# Fitting a helical minibinder to a Sphingobium DUF551 protein

A phenylalanine flanked by aspartates marked this site on the target, a DUF551 domain-containing protein from Sphingobium. It sat on a strand, near loops rich in glycine, asparagine and acidic residues. A 90-residue minibinder met this surface mainly through its second helix.

Target sequence: MGRIDWIPIEDIPDRLKDGRDVLFWSNDEAVIAIWDRFLDGEDDYYEDWATREGGNLIGATHFAEINVPDCLSAD

Starting binder sequence: SIPRLIAQIRKVERAIKKAQRRLQNAKDRVEKSRRAVAAARAAGGYTSNPLGTPPALRRLQRNEYRLARTLRRLFKYKERLERKLRRALQ

This is the structural model for those sequences.
Amino acid sequence: MGRIDWIPIEDIPDRLKDGRDVLFWSNDEAVIAIWDRFLDGEDDYYEDWATREGGNLIGATHFAEINVPDCLSAD
Amino acid sequence: SIPRLIAQIRKVERAIKKAQRRLQNAKDRVEKSRRAVAAARAAGGYTSNPLGTPPALRRLQRNEYRLARTLRRLFKYKERLERKLRRALQ
């Protein structure tokens, strides 16, 4: 109870790339990030994880889903 | 392991060069937009908020800000990897 179920970053499913907060283990700390768009200088964009501070998530090795308190389902 | 750390550092160095290019491009876009806004205002072409920053320019500035943070984070990550390498070589 209370343990975070860390999953290797290679296994992150596309369903989490919908703008929701996801918890990452990154460079020895837990970091919240969302899947977002970054502008490329050639009038293009690319998608990547963006931290709350701004900027690309760097060095993530694991992720975990964030459950709201008093989860509406018992799953 | 020492070979894995060296490979990681080289990968981060490549990411830094890419991020530097992207940041420079973002700075160029912001400057181009600032000049366009200034020219439009001089010609009497005001937006709905003529004294404030137009939404399109604000979006470009946010992008530049985010890329600058990415670059700083890459340098910090490289520094941590370099410390790990130095310890492994002792």

Every structure and effect here came from a structural model, so each is a plausible prediction that no experiment has checked. Each mutant was built from and compared with the reference, meaning the best design up to that point.

## The middle of helix 2

The first mutant carried Arg66→Gln. The binder's arginine had formed a salt bridge with target Asp36, hydrogen-bonded to the Arg37 backbone and rested against Phe38 and Gly54. The mutation was predicted to impair binding severely, and no reliable complex emerged. Glutamine is shorter and neutral, so it probably could not replace the pairing with Asp36.

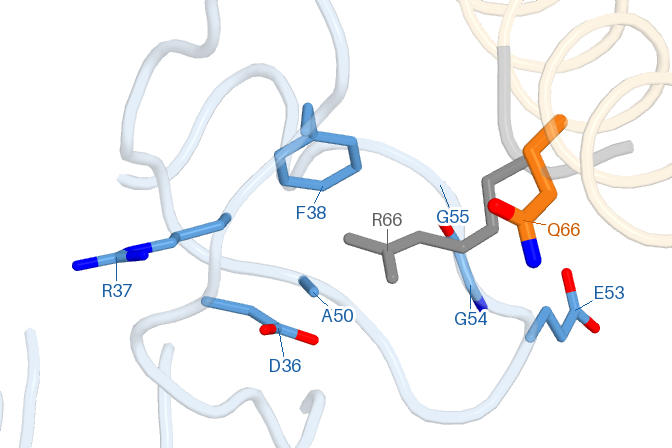
Arg66→Gln near target Asp36, Arg37, Phe38 and Gly54, with the old side chain gray, the new one orange and target residues blue. Dashes in these pictures mark polar contacts in a single prediction; the text goes by what most predictions agree on, which may be fewer bonds.

Arg21→Asn/Arg66→Tyr replaced the same arginine along with a helix 1 residue that had no lasting target contact. Predicted binding fell sharply, and the binder could not be placed with confidence. An aromatic ring near target Phe38 apparently did not make up for the lost charge, although the two mutations were not separated.

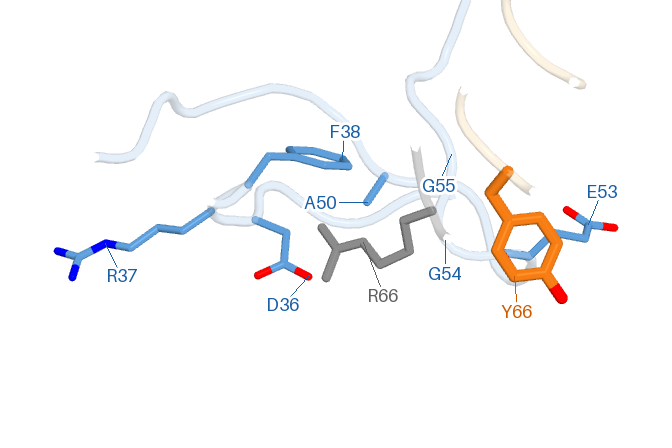
Arg66→Tyr near target Asp36, Arg37, Phe38 and Gly54.

Arg73→Asp reversed the charge of a well-connected residue. The arginine had paired with target Glu53, touched Ile58 and hydrogen-bonded to Thr51 and the backbones of Gly54 and Asn56. The swap was predicted to improve binding greatly, and this mutant became the reference. Asp73 kept the Ile58 contact but sat near the like charge of Glu53. Binder Arg66 gained a hydrogen bond to the target's Gly54 backbone, while binder Asn63 and Arg69 lost their bonds to target backbone. These contacts did not readily explain the gain; perhaps a shorter side chain let the helix settle better.

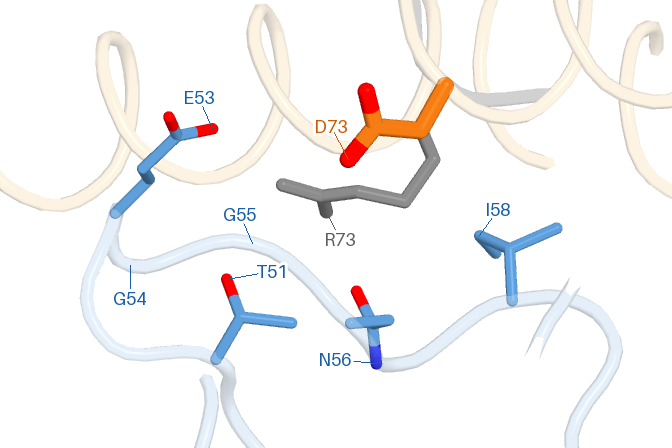
Arg73→Asp beside target Thr51, Glu53, Asn56 and Ile58.

Next, Asn63→Arg lengthened a side chain that lay against target Leu39. Modelled binding was strongly impaired, with no dependable arrangement to inspect. Arginine may have been too bulky here, however acidic the wider surface.

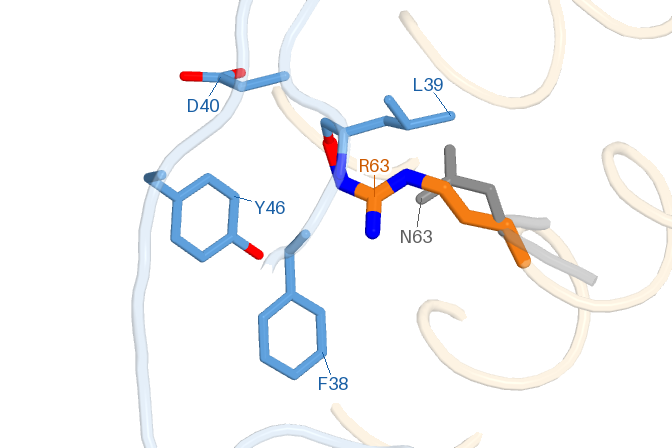
Asn63→Arg beside target Phe38, Leu39, Asp40 and Tyr46.

Leu74→Phe enlarged a hydrophobic contact with target Ile58. This was predicted to impair binding. The ring reached target Asn56 as well as Ile58, and binder Val12 now touched Ile58 too. However, binder Asp73 lost that contact and Arg22 lost a hydrogen bond to target Tyr46, suggesting that the extra bulk shifted how the helices sat.

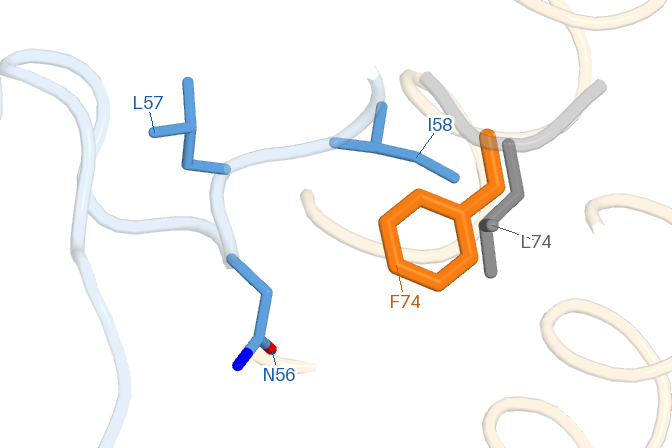
Leu74→Phe against target Asn56, Leu57 and Ile58.

## The flanks of the interface

Arg29→Lys/Tyr65→Asn altered both helices. On helix 1, Arg29 had touched target Gly41 and Glu42 and hydrogen-bonded to the Gly41 backbone; on helix 2, Tyr65 had only grazed target Glu53. The pair weakened predicted binding. Lys29 retained just the Glu42 contact, and Asn65 had no persistent partner. Binder Asn63 regained its bond to the target's Leu39 backbone, while Arg22 lost its bond to target Tyr46. Losing the Gly41 contact may have mattered, but neither mutation was tested alone.

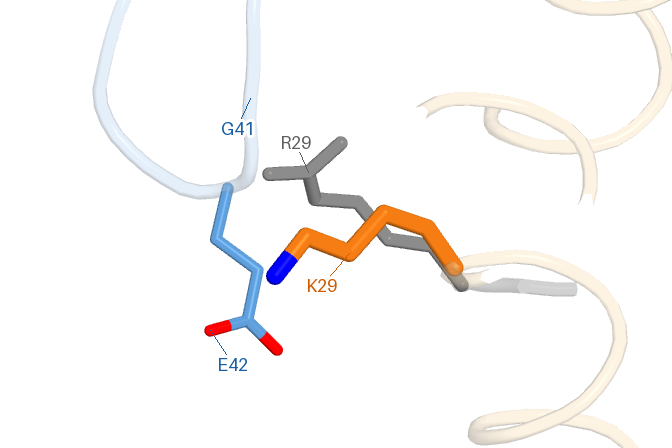
Arg29→Lys beside target Gly41 and Glu42.

Farther along helix 2, Arg80→Asn removed an arginine that had hydrogen-bonded to target Asn27 and formed a salt bridge with Asp28. A large improvement in binding was predicted, and the mutation was carried forward. Asn80 hydrogen-bonded to both of those residues, and binder Lys76 gained a salt bridge with target Glu29. A compact amide seemed to suit this loop, perhaps also leaving room for the lysine to find a partner.

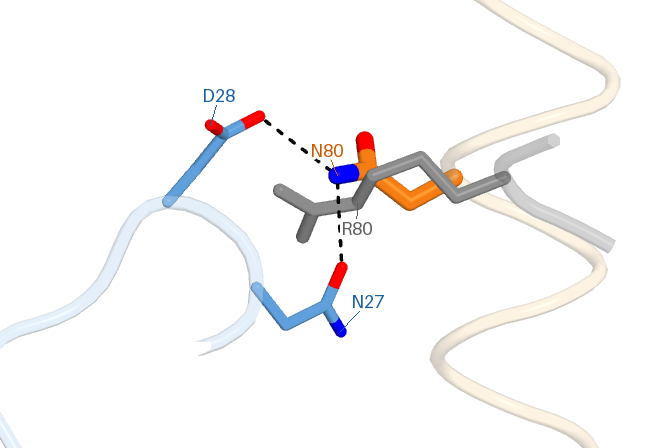
Arg80→Asn facing target Asn27 and Asp28.

## Along the face of the helices

Asn63→Val/Arg69→Asp changed the helix 2 residues touching target Leu39 and Glu53, respectively. Together they were predicted to impair binding heavily, and the model found no convincing complex. Aspartate may have been repelled by Glu53, or branched valine may have fitted poorly beside Leu39; the double mutant could not distinguish these explanations.

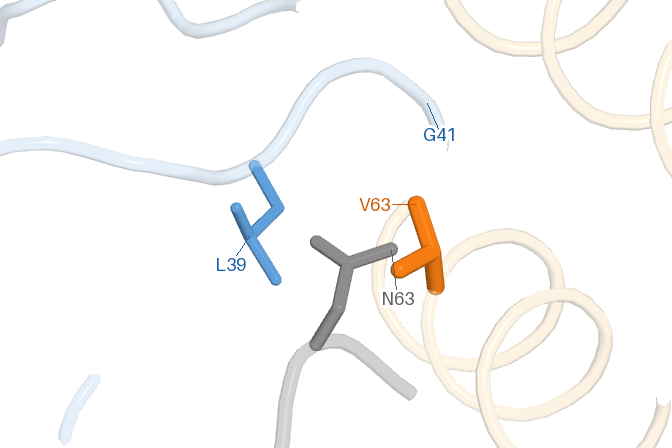
Asn63→Val near target Leu39 and Gly41.

Tyr77→His put a smaller ring where tyrosine had lain across target Asn27, Ile58 and Gly59. Computed binding declined. Histidine kept those neighbors and added a hydrogen bond to Asn27, but binder Asn80 lost its bond to target Asp28. The broader tyrosine probably covered this patch better and supported the adjacent polar contacts.

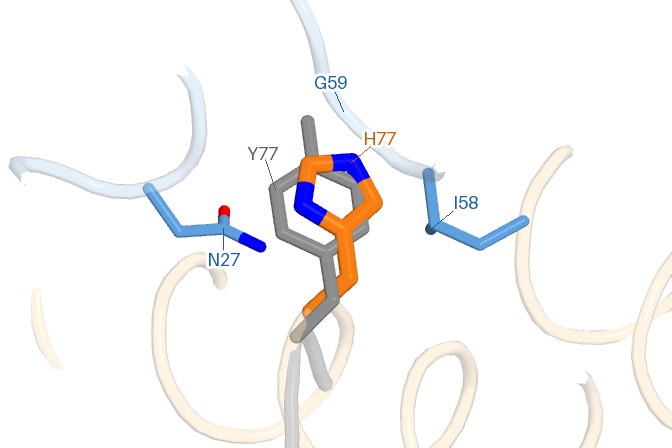
Tyr77→His over target Asn27, Ile58 and Gly59.

Arg22→Met/Arg66→Gln replaced an arginine on each helix. Arg22 had paired with target Asp40 and hydrogen-bonded to Tyr46, while Arg66 had engaged target Asp36, Arg37, Phe38 and Gly54. The predicted loss of binding was large, and the binder's position became uncertain. Arg66→Gln alone had done as much in the starting design, so this said little about methionine.

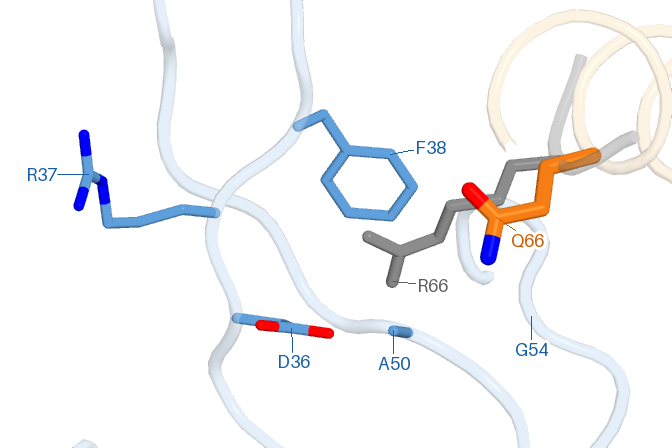
Arg66→Gln laid onto the reference's pose, near target Asp36, Arg37, Phe38 and Gly54.

Arg29→Leu/Arg69→Val exchanged two other arginines for hydrophobic residues. In the reference they had merely touched target Gly41 and Glu53, respectively, without salt bridges. The combination was predicted to improve binding, and both mutations entered the reference. Leu29 lay against target Gly41 and Glu42, and Val69 against target Glu53 and Gly55. Glycine leaves the backbone accessible, so compact nonpolar side chains may have nestled there better than flexible arginines. Neither could be credited alone.

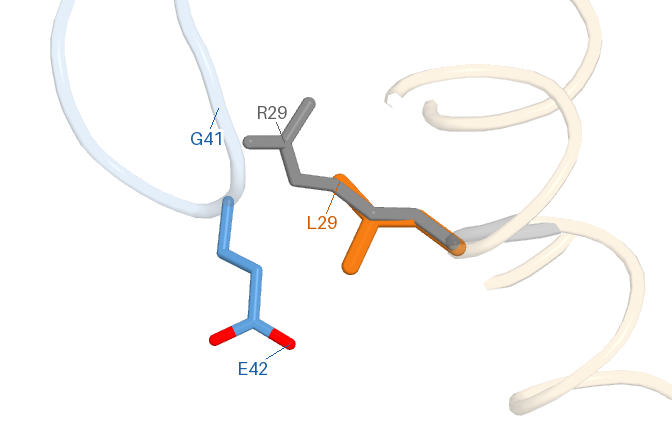
Arg29→Leu against target Gly41 and Glu42.

## Opposite the target's Glu53 loop

Asp73→Ser removed the acid that had touched target Ile58 and sat close to Glu53. Predicted binding was essentially unchanged, so Asp73 stayed. Serine kept the Ile58 contact without the like-charge pairing. The earlier gain therefore probably came from removing arginine rather than from adding a negative charge.

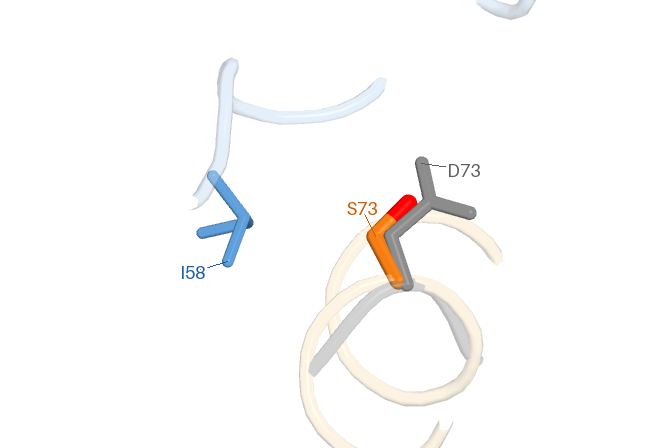
Asp73→Ser beside target Ile58.

Tyr65→Arg placed a positive charge where tyrosine had brushed target Glu53. It made no appreciable difference to modelled binding and was not kept. The arginine formed no stable contact, suggesting that a nearby acid was not enough without suitable geometry.

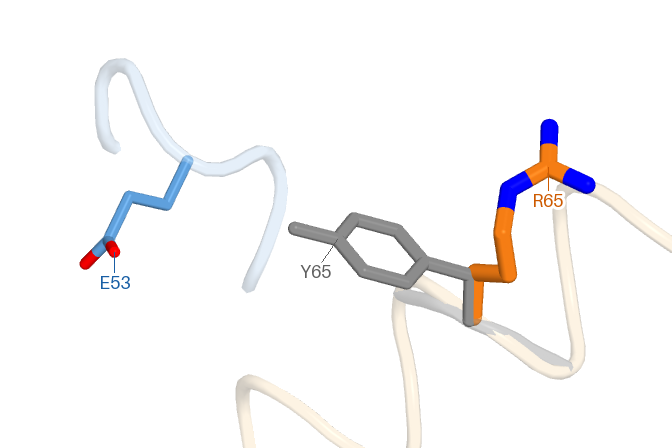
Tyr65→Arg near target Glu53.

Arg66→His revisited the residue that paired with target Asp36, leaned on Phe38 and bonded to the Arg37 and Gly54 backbones. It was predicted to impair binding. Histidine kept the Phe38 contact and Gly54 bond, touched target Gly55 and hydrogen-bonded to Tyr46 and Asn56. The links to Asp36 and Arg37 disappeared, as did a bond from binder Arg59 to the target's Glu42 backbone. As with glutamine and tyrosine, arginine's reach and charge seemed hard to replace.

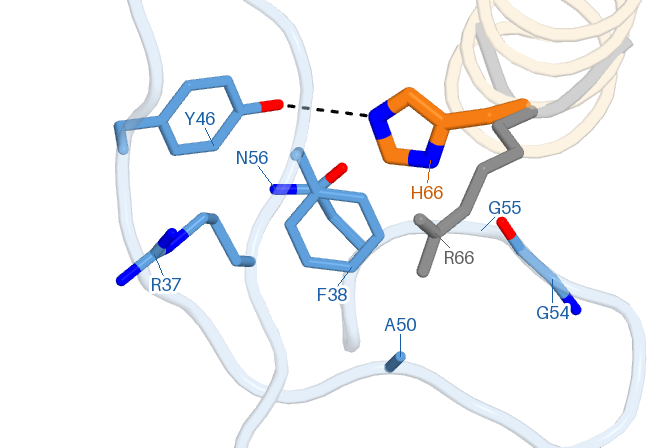
Arg66→His among target Phe38, Tyr46, Gly54 and Asn56.

## The binder's loop and helix 1

Thr53→Ser trimmed a binder loop residue with no regular contact with the target. Predicted binding stayed about level, and threonine was retained. Serine found no partner either, which likely explained the indifference.

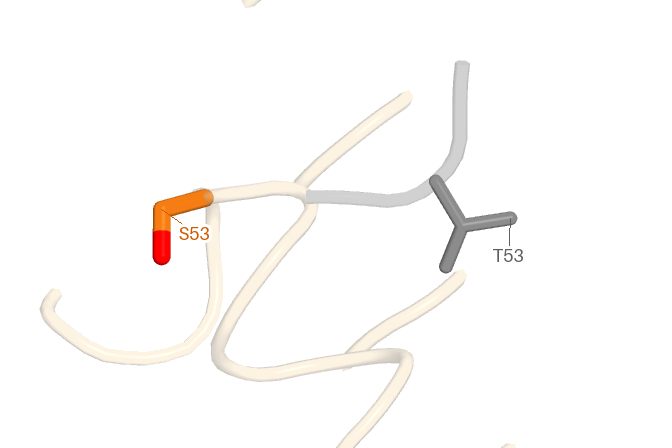
Thr53→Ser with the old binder laid onto the new pose and no target residue close enough to draw.

Arg22→Asn shortened the helix 1 residue that had formed a salt bridge with target Asp40 and a hydrogen bond with Tyr46. Binding was predicted to remain much the same, leaving the reference in place. Asparagine made no sustained target contact, so those attractive-looking interactions apparently contributed little overall.

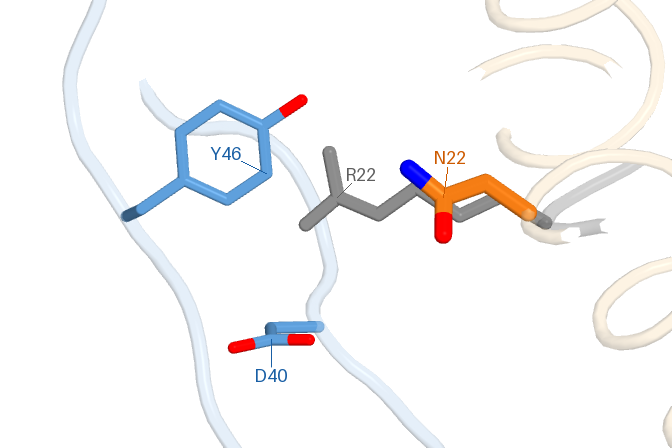
Arg22→Asn near target Asp40 and Tyr46.

## The whole interface

The best design carried Arg29→Leu/Arg69→Val/Arg73→Asp/Arg80→Asn. Its interface was modelled with confidence, and it was predicted to bind far better than the start.

Final binder sequence: SIPRLIAQIRKVERAIKKAQRRLQNAKDLVEKSRRAVAAARAAGGYTSNPLGTPPALRRLQRNEYRLAVTLRDLFKYKENLERKLRRALQ

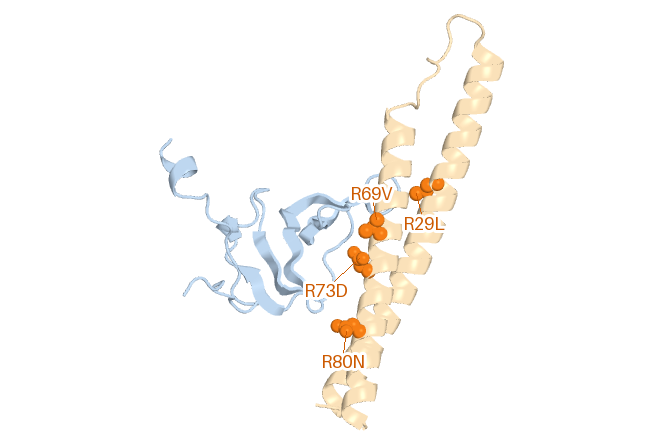
The final complex, with the target pale blue, the binder pale orange and side chains that differ from the start as orange spheres.

Above all, the predictions favored arginine at binder position 66, lying against target Phe38 and reaching Asp36. They preferred Leu74 to phenylalanine and Tyr77 to histidine around target Ile58, and favored keeping Asn63 beside target Leu39. Against the target's loops, they favored compact side chains: aspartate or serine at 73, asparagine at 80, and Leu29 with Val69 as a pair. Binder positions 22, 53 and 65 tolerated the single substitutions tried. The main things to avoid were replacing Arg66, adding bulk at 63 or 74, and placing arginines simply because the target was acidic.